The surface this binder covers is mostly helical, bordered by loops and a bit of strand, and it mixes aromatic, polar and charged side chains. It belongs to an archaeal ArsR family transcriptional regulator.

Target sequence: MEKNDIKEKLRDLVIEEEISPEHVEKIKRFIRLTKKGQIVFVTPKEKLPLRGQILLYLLGKKLAKELELVDKESASNEEISRGLDADYFQVTARLSELKSQNYVLSVERGEYIIVLARLKEILDRLESMIQEKV

Starting binder, a 72-residue minibinder: SAGEDAAFIERQLARFRRGEKTSADLRRMREVFQALYAAADEATRERLRRDLDDDFEGLLEDMIELLRRQAQ

Predicted structure:
Amino acid sequence: MEKNDIKEKLRDLVIEEEISPEHVEKIKRFIRLTKKGQIVFVTPKEKLPLRGQILLYLLGKKLAKELELVDKESASNEEISRGLDADYFQVTARLSELKSQNYVLSVERGEYIIVLARLKEILDRLESMIQEKV
Amino acid sequence: SAGEDAAFIERQLARFRRGEKTSADLRRMREVFQALYAAADEATRERLRRDLDDDFEGLLEDMIELLRRQAQ
Repeated sequence: MEKNDIKEKLRDLVIEEEISPEHVEKIKRFIRLTKKGQIVFVTPKEKLPLRGQILLYLLGKKLAKELELVDKESASNEEISRGLDADYFQVTARLSELKSQNYVLSVERGEYIIVLARLKEILDRLESMIQEKV
Repeated sequence: SAGEDAAFIERQLARFRRGEKTSADLRRMREVFQALYAAADEATRERLRRDLDDDFEGLLEDMIELLRRQAQ
């Protein structure tokens, strides 16, 4: 077995991290992006708990980065607080809980990204959050 | 009082450790944090800032320690 064949088999350990068109169709029900990569909530964000709003914000950052509208896919506690018009302390507490559940990762001090390997679970949870009120 | 605040923060730490949502209204927690931060020296402020950014469990532990000292 060639050295490249072993490397190819090792890639089987790599978790799929691509956003599918099916994922995009679900995300579009909650948010859209401006041409500058700013996140705009289509679903009124007040219909979602803050944890859901944070997840959608970080998903939007990831999409904006994929579209080359922004320079990075991460967001700080401060950026999220400003972007959601949410209390900094509440944002920090909810981020810590999401991190403990492996829905977000800290990539450096106070900087977070969404965990794409958990995207299906995240989207299912987001839809559940909305349907609970119906 | 510092004792009442310590008991409140201890309850939030216990909820966090059980995987439960801390208080939905974090106003009291924030007010306790702000008072401790204002009274702290710079080394303690930096520790509180770092924990607020990265380690919410550690932040609650820091706050309890400071409040217990005040309650002495």

On the target, the site takes in helical residues N77, Y88, F89, Q90, T92, A93, R94, S96 and E97, loop residues D87, R109 and G110, and Y112 on a strand. Nothing here is measured: the complexes are predicted, and every effect on binding is computed from them.

Each round mutates the best binder so far, called the reference. The first reference is the starting design, which has no reliable placement on the target.

## Round 1: R30E+F56M

Q: Binder R30 (helix 2) and F56 (helix 4) have no dependable contacts yet. What does R30E+F56M do?

A: It is predicted to bind worse. The charge reversal and the loss of a ring leave the placement uncertain, so contacts offer no explanation.

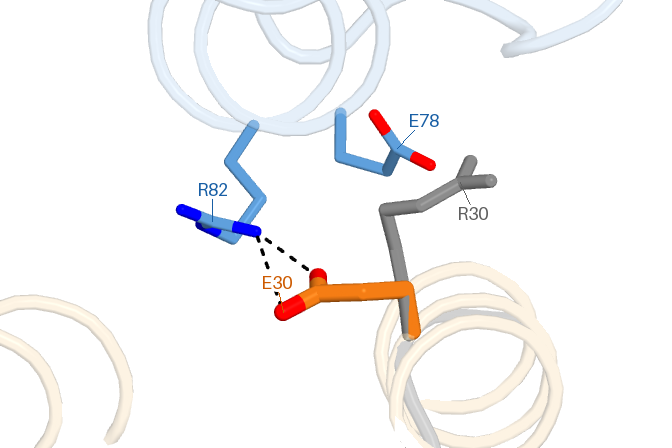
R30E near target E78 and R82, with the old side chain gray, the new one orange and target residues blue. These views use one predicted model apiece and draw its polar contacts as dashes; the discussion ignores those that don't recur across predictions.

## Round 2: K21L+T22Y

Q: Binder loop residues K21 and T22 also lack known partners. How does K21L+T22Y fare?

A: Predicted affinity increases greatly, making this the reference. The binder now has a defined position, with L21 forming a backbone hydrogen bond to target R94 and Y22 grazing it. Removing lysine's positive charge beside an arginine may help, though neither mutation is isolated.

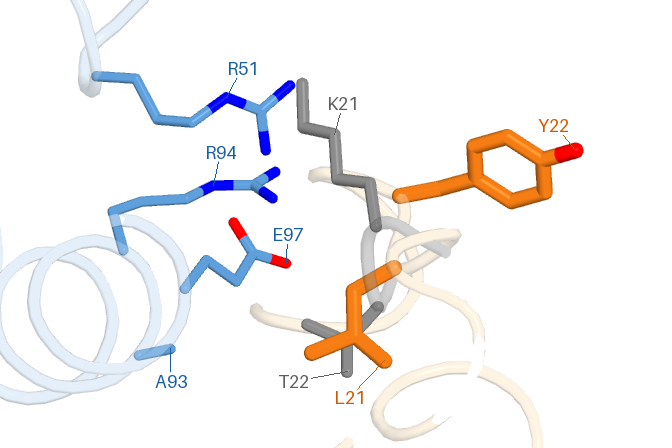
K21L+T22Y with target R51, A93, R94 and E97.

## Round 3: R50L

Q: Binder R50, in helix 3, lies against target R109. What follows from R50L?

A: Computed binding goes down. Leucine still meets R109, but binder D53 loses its salt bridge there, and binder D54 its backbone hydrogen bond to target K99. R50 may help arrange these acidic neighbours.

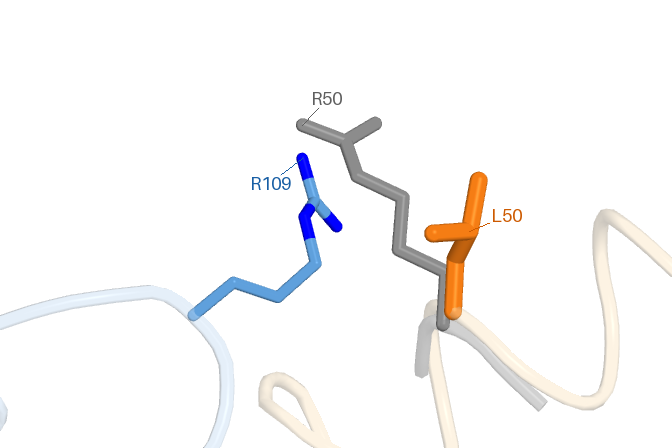
R50L beside target R109.

## Round 4: F33W+D53L+D54Y

Q: Binder F33 (helix 2) rests on target F89. Binder D53 (helix 3) bonds to target Y88, R109 and Y112, and loop residue D54 contacts target K99, R109 and G110. What about F33W+D53L+D54Y?

A: The variant scores far below the reference and cannot be placed reliably. Tryptophan may crowd F89, or removing both acids near R109 may cost too much.

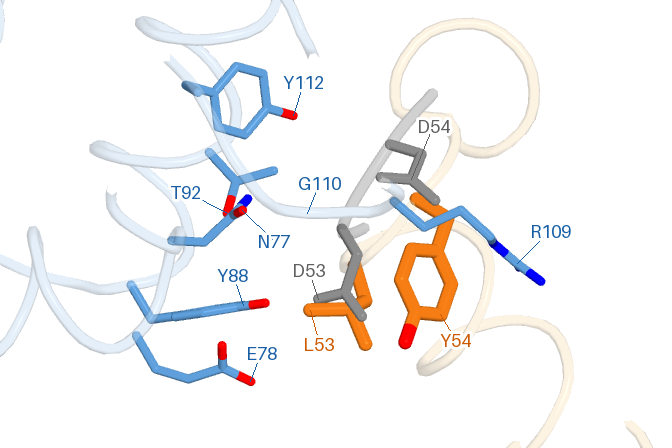
D53L+D54Y amid target Y88, R109, G110 and Y112.

## Round 5: L26S+E42D

Q: Binder L26 (helix 2) covers target F89, Q90, A93 and R94, while E42 (helix 3) has no lasting partner. How does L26S+E42D compare?

A: It is predicted to bind more weakly. S26 hydrogen-bonds to target D87 and Q90, D42 stays unengaged, and binder L21 loses its bond to target R94. The new polar contacts probably cannot replace leucine's broad nonpolar cover.

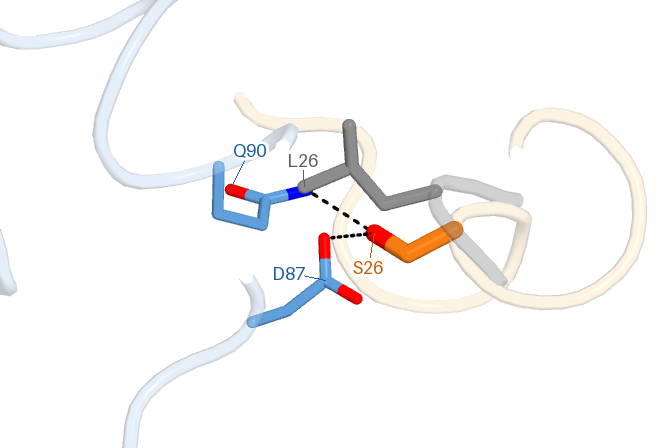
L26S with target D87 and Q90.

## Round 6: L26Q+F56Y

Q: Binder L26 and F56 both press against target F89 and A93. What happens with L26Q+F56Y?

A: Predicted affinity decreases sharply, and the binding position becomes uncertain. Both mutations bring polar groups to a nonpolar patch, where burying them is probably costly.

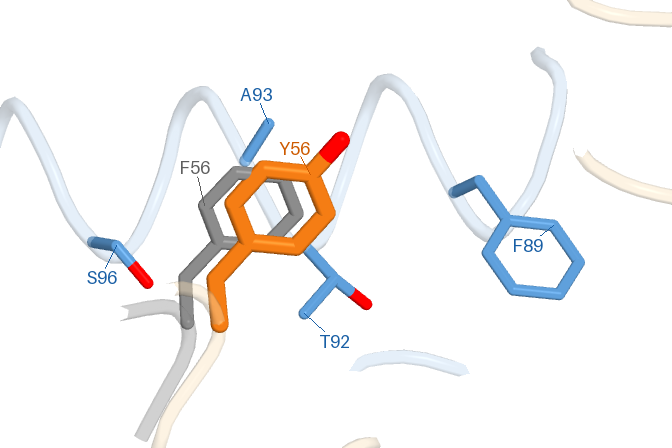
F56Y with target F89, T92, A93 and S96.

## Round 7: E46K+F56L

Q: Binder E46 (helix 3) forms a salt bridge with target R109, and F56 sits on target F89 and A93. Where does E46K+F56L land?

A: It lands far below the reference in computed binding, with no trustworthy placement. Lysine could repel R109, and leucine may fill the ring's space poorly. Either could be responsible.

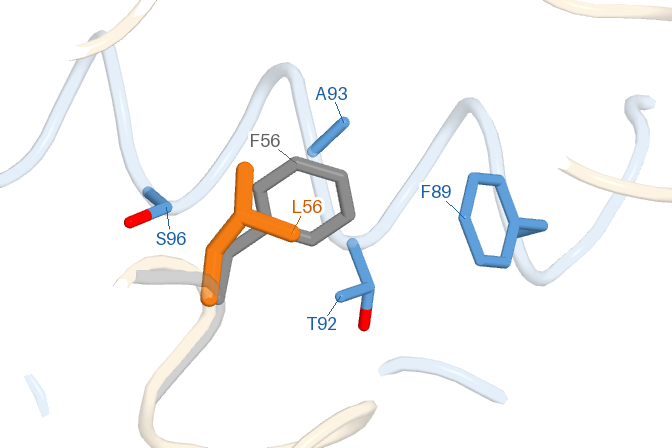
F56L with target F89, T92, A93 and S96.

## Round 8: L21Y+E46D

Q: Binder L21 has its backbone bond to target R94, and E46 pairs with target R109. What does L21Y+E46D do?

A: It is predicted to bind much worse. Y21 meets target E97 and Q101 instead, hydrogen-bonding to Q101, while D46 finds no stable partner and binder L59 leaves target F89. Aspartate may be too short to reach R109, and tyrosine may shift the loop.

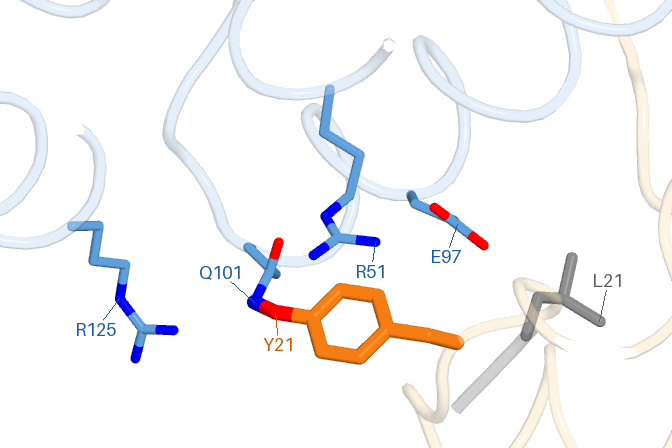
L21Y with target R51, E97, Q101 and R125.

## Round 9: L26V+M29L

Q: In binder helix 2, L26 spans target F89, Q90, A93 and R94, and M29 leans on F89. How does L26V+M29L fare?

A: Computed binding goes down. V26 keeps F89 and Q90 but misses A93 and R94, and L29 only skims F89. Both remain hydrophobic, so reach and shape seem to matter too.

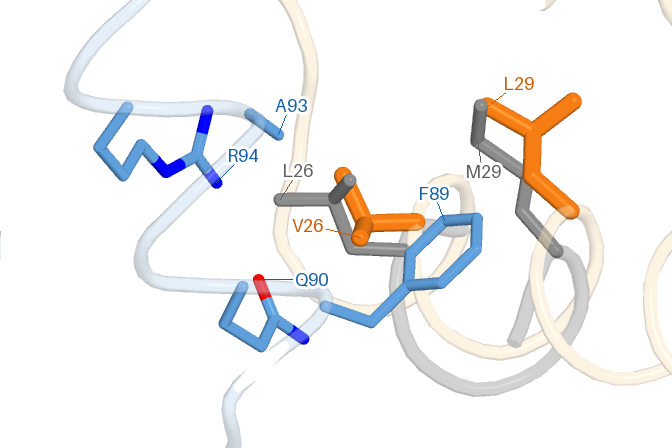
L26V+M29L with target F89, Q90, A93 and R94.

## Round 10: Y22L

Q: Binder loop residue Y22 just brushes target R94. What is the effect of Y22L?

A: It is predicted to bind more tightly and becomes the reference. L22 touches R94 just as lightly, and binder D54 loses its bond to target K99. The contacts do not explain the gain.

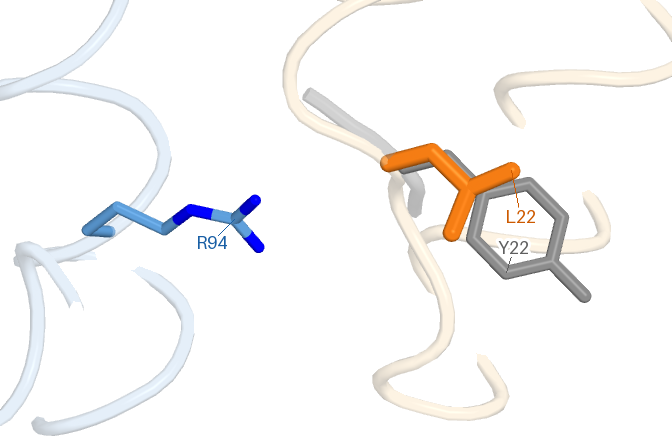
Y22L beside target R94.

## Round 11: R27A+R30S+L52I

Q: In binder helix 2, R27 grazes target Q90, while R30 forms a salt bridge with target D87 and contacts F89. Binder L52 (helix 3) lies against target Y88, F89 and T92, with a backbone bond to T92. What about R27A+R30S+L52I?

A: Predicted affinity increases, and all three mutations enter the reference. A27 still grazes Q90, and S30 hydrogen-bonds to D87 while staying on F89. I52 keeps leucine's neighbours without the backbone bond, and binder M63 now reaches F89. Smaller side chains may let helix 2 settle closer, but the credit cannot be divided.

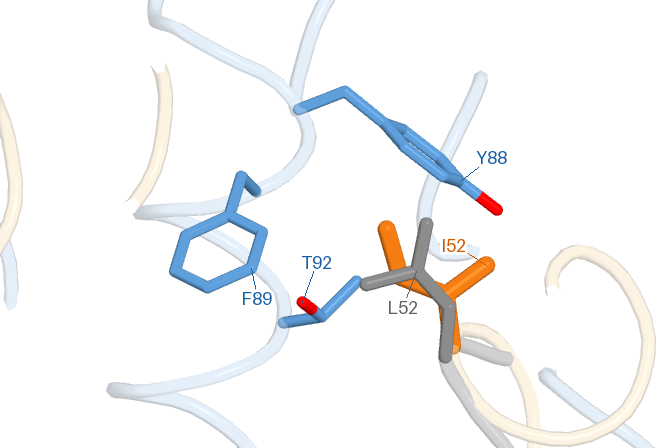
L52I with target Y88, F89 and T92.

## Round 12: L21Q

Q: Binder L21 bonds to target R94 through its backbone. What does L21Q change?

A: The variant scores below the reference. Q21 hydrogen-bonds to target R51 instead, and binder L22 meets target E97, but binder S23 loses its bond to R94 and binder L26 comes off F89. Like tyrosine earlier, glutamine may draw the loop toward other partners.

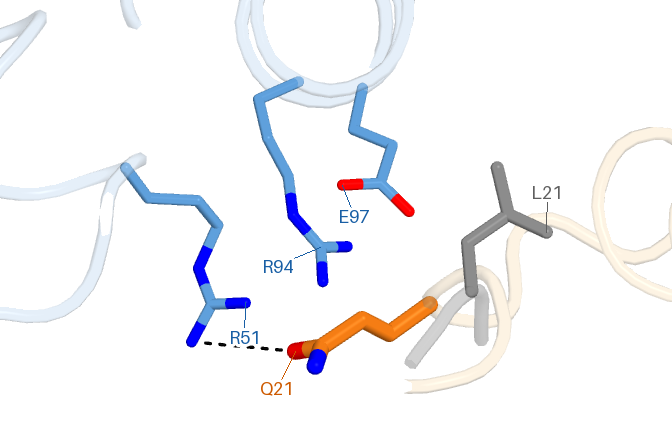
L21Q with target R51, R94 and E97.

## Round 13: L22T+D53I

Q: Binder L22 lightly touches target R94. Binder D53 hydrogen-bonds to target Y88 and, through its backbone, to Y112. How does L22T+D53I compare?

A: It is predicted to bind better and becomes the reference. T22, the original residue, still only brushes R94. I53 gives up the Y88 bond but lies along target R109 and makes backbone bonds to N77 and Y112, while binder R50 gains one to R109. Isoleucine may suit arginine's nonpolar stem, though it is not tested alone.

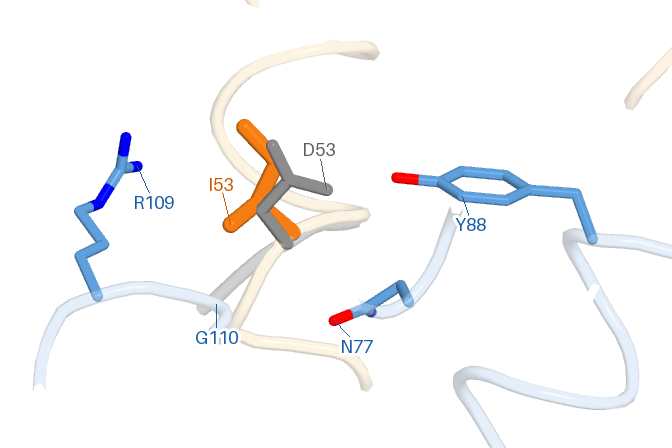
D53I with target N77, Y88, R109 and G110.

## Round 14: F16Q+M29D

Q: Binder F16 (helix 1) rests against target S96 and E97, and M29 against target F89. What follows from F16Q+M29D?

A: Computed binding goes down steeply, and no dependable placement remains. A carboxylate is probably a poor partner for F89's ring, and glutamine lacks phenylalanine's broad face.

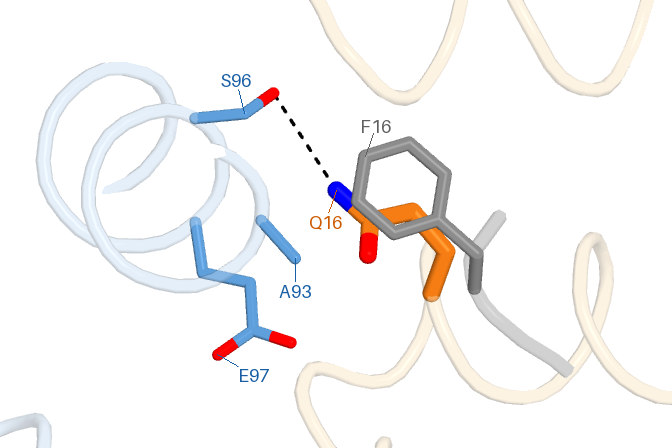
F16Q with target A93, S96 and E97.

## Round 15: F16G+M29R

Q: With binder F16 on target S96 and E97 and M29 on target F89, what does F16G+M29R do?

A: It is predicted to bind far more weakly, in an uncertain position. Glycine removes the side chain and may loosen helix 1, while arginine may bury a charge beside F89.

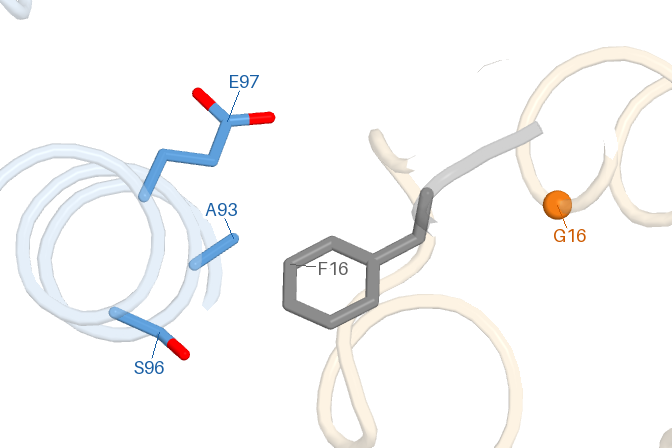
F16G with target A93, S96 and E97.

## Round 16: A27L+M29F+L60M

Q: Binder A27 grazes target Q90, M29 contacts target F89, and L60 (helix 4) just reaches F89. How does A27L+M29F+L60M fare?

A: Predicted affinity decreases greatly, and the complex is poorly defined. All the new residues are nonpolar, so added bulk at positions 27 and 29 is a plausible cause.

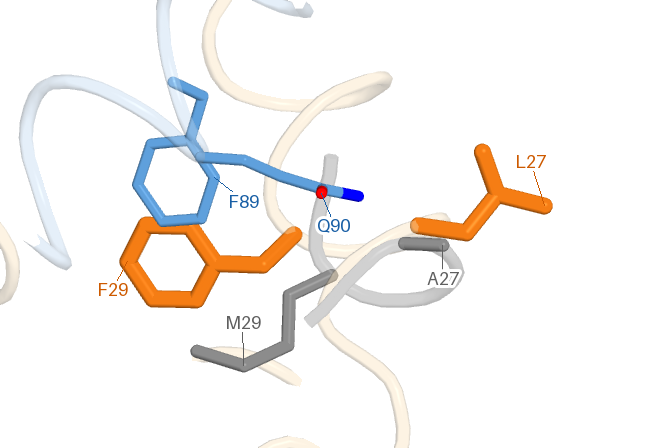
M29F+A27L with target F89 and Q90.

## Round 17: L26Q+D54Y

Q: Binder L26 covers target F89, Q90, A93 and R94, and D54 now forms a salt bridge with target R109. What happens with L26Q+D54Y?

A: It scores far below the reference and docks differently, with Q26 against target T92 and Y54 hydrogen-bonded to target D85. Losing a hydrophobic contact and a charge pair together probably undoes the earlier arrangement.

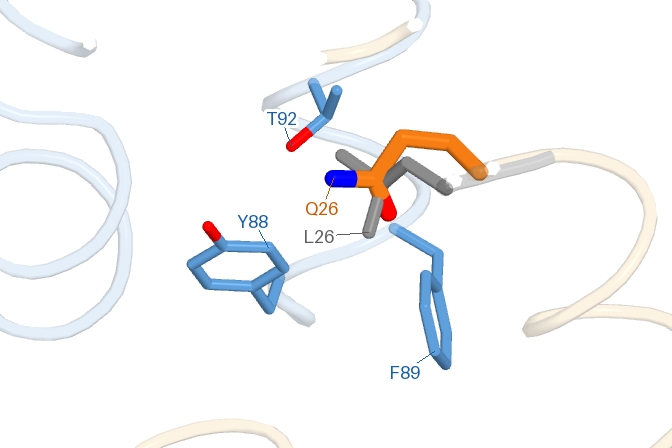
L26Q with target Y88, F89 and T92.

## Round 18: M29F+I52L

Q: Binder M29 touches target F89, and I52 sits against target Y88, F89 and T92. What does M29F+I52L do?

A: It is predicted to bind much worse and has no reliable placement. Earlier references accommodate L52, so suspicion falls on the rigid ring at 29, although that mutation is never isolated.

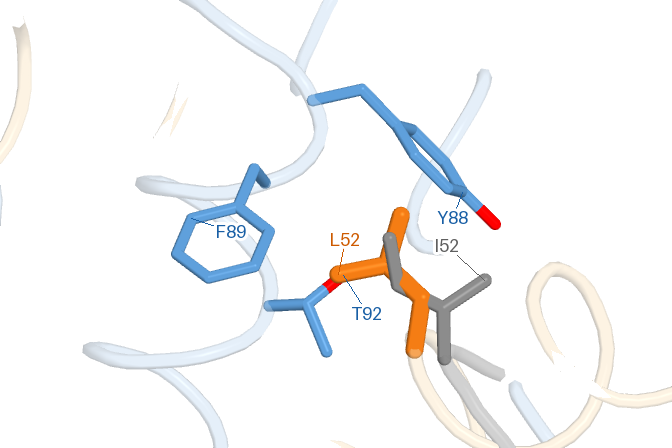
I52L with target Y88, F89 and T92.

## What this target wants

The best design is the reference from round 13, carrying K21L+R27A+R30S+L52I+D53I. It is predicted to bind far better than the start, with a confidently modelled interface.

Final binder: SAGEDAAFIERQLARFRRGELTSADLARMSEVFQALYAAADEATRERLRRDIIDDFEGLLEDMIELLRRQAQ

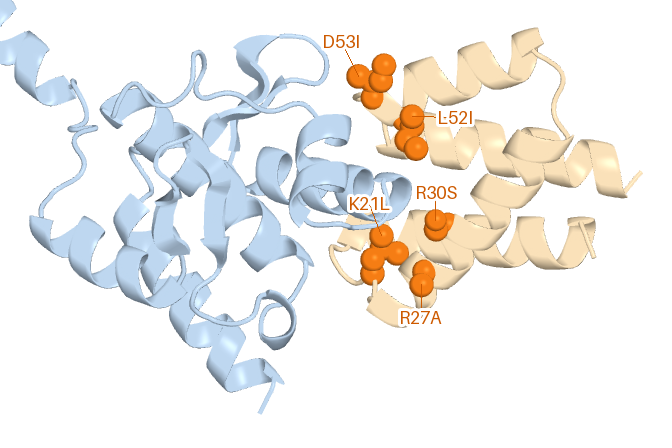
The final complex, with the target pale blue, the binder pale orange and side chains that differ from the start as orange spheres.

The predictions favor a well-fitted nonpolar cluster around target F89, built from binder L26, M29, F33, I52, F56, L59 and M63. Binder L26 and F56 also cover target A93, and F16 lays its ring against target S96 and E97.

At the rim, they favor leucine at binder position 21, whose backbone bonds to target R94, and small residues at 27 and 30, with S30 bonding to target D87. Beside target R109, they favor binder R50, a nonpolar I53 and an acidic D54. Keeping glutamate at 46 also looks safer.

The changes to avoid appear to be polar or shorter residues at binder position 26, charge or an aromatic ring at 29, polar side chains at 21, and replacement of F16 or F56. Most of these are tested only in combination, so the overall pattern is firmer than the verdict on any one position.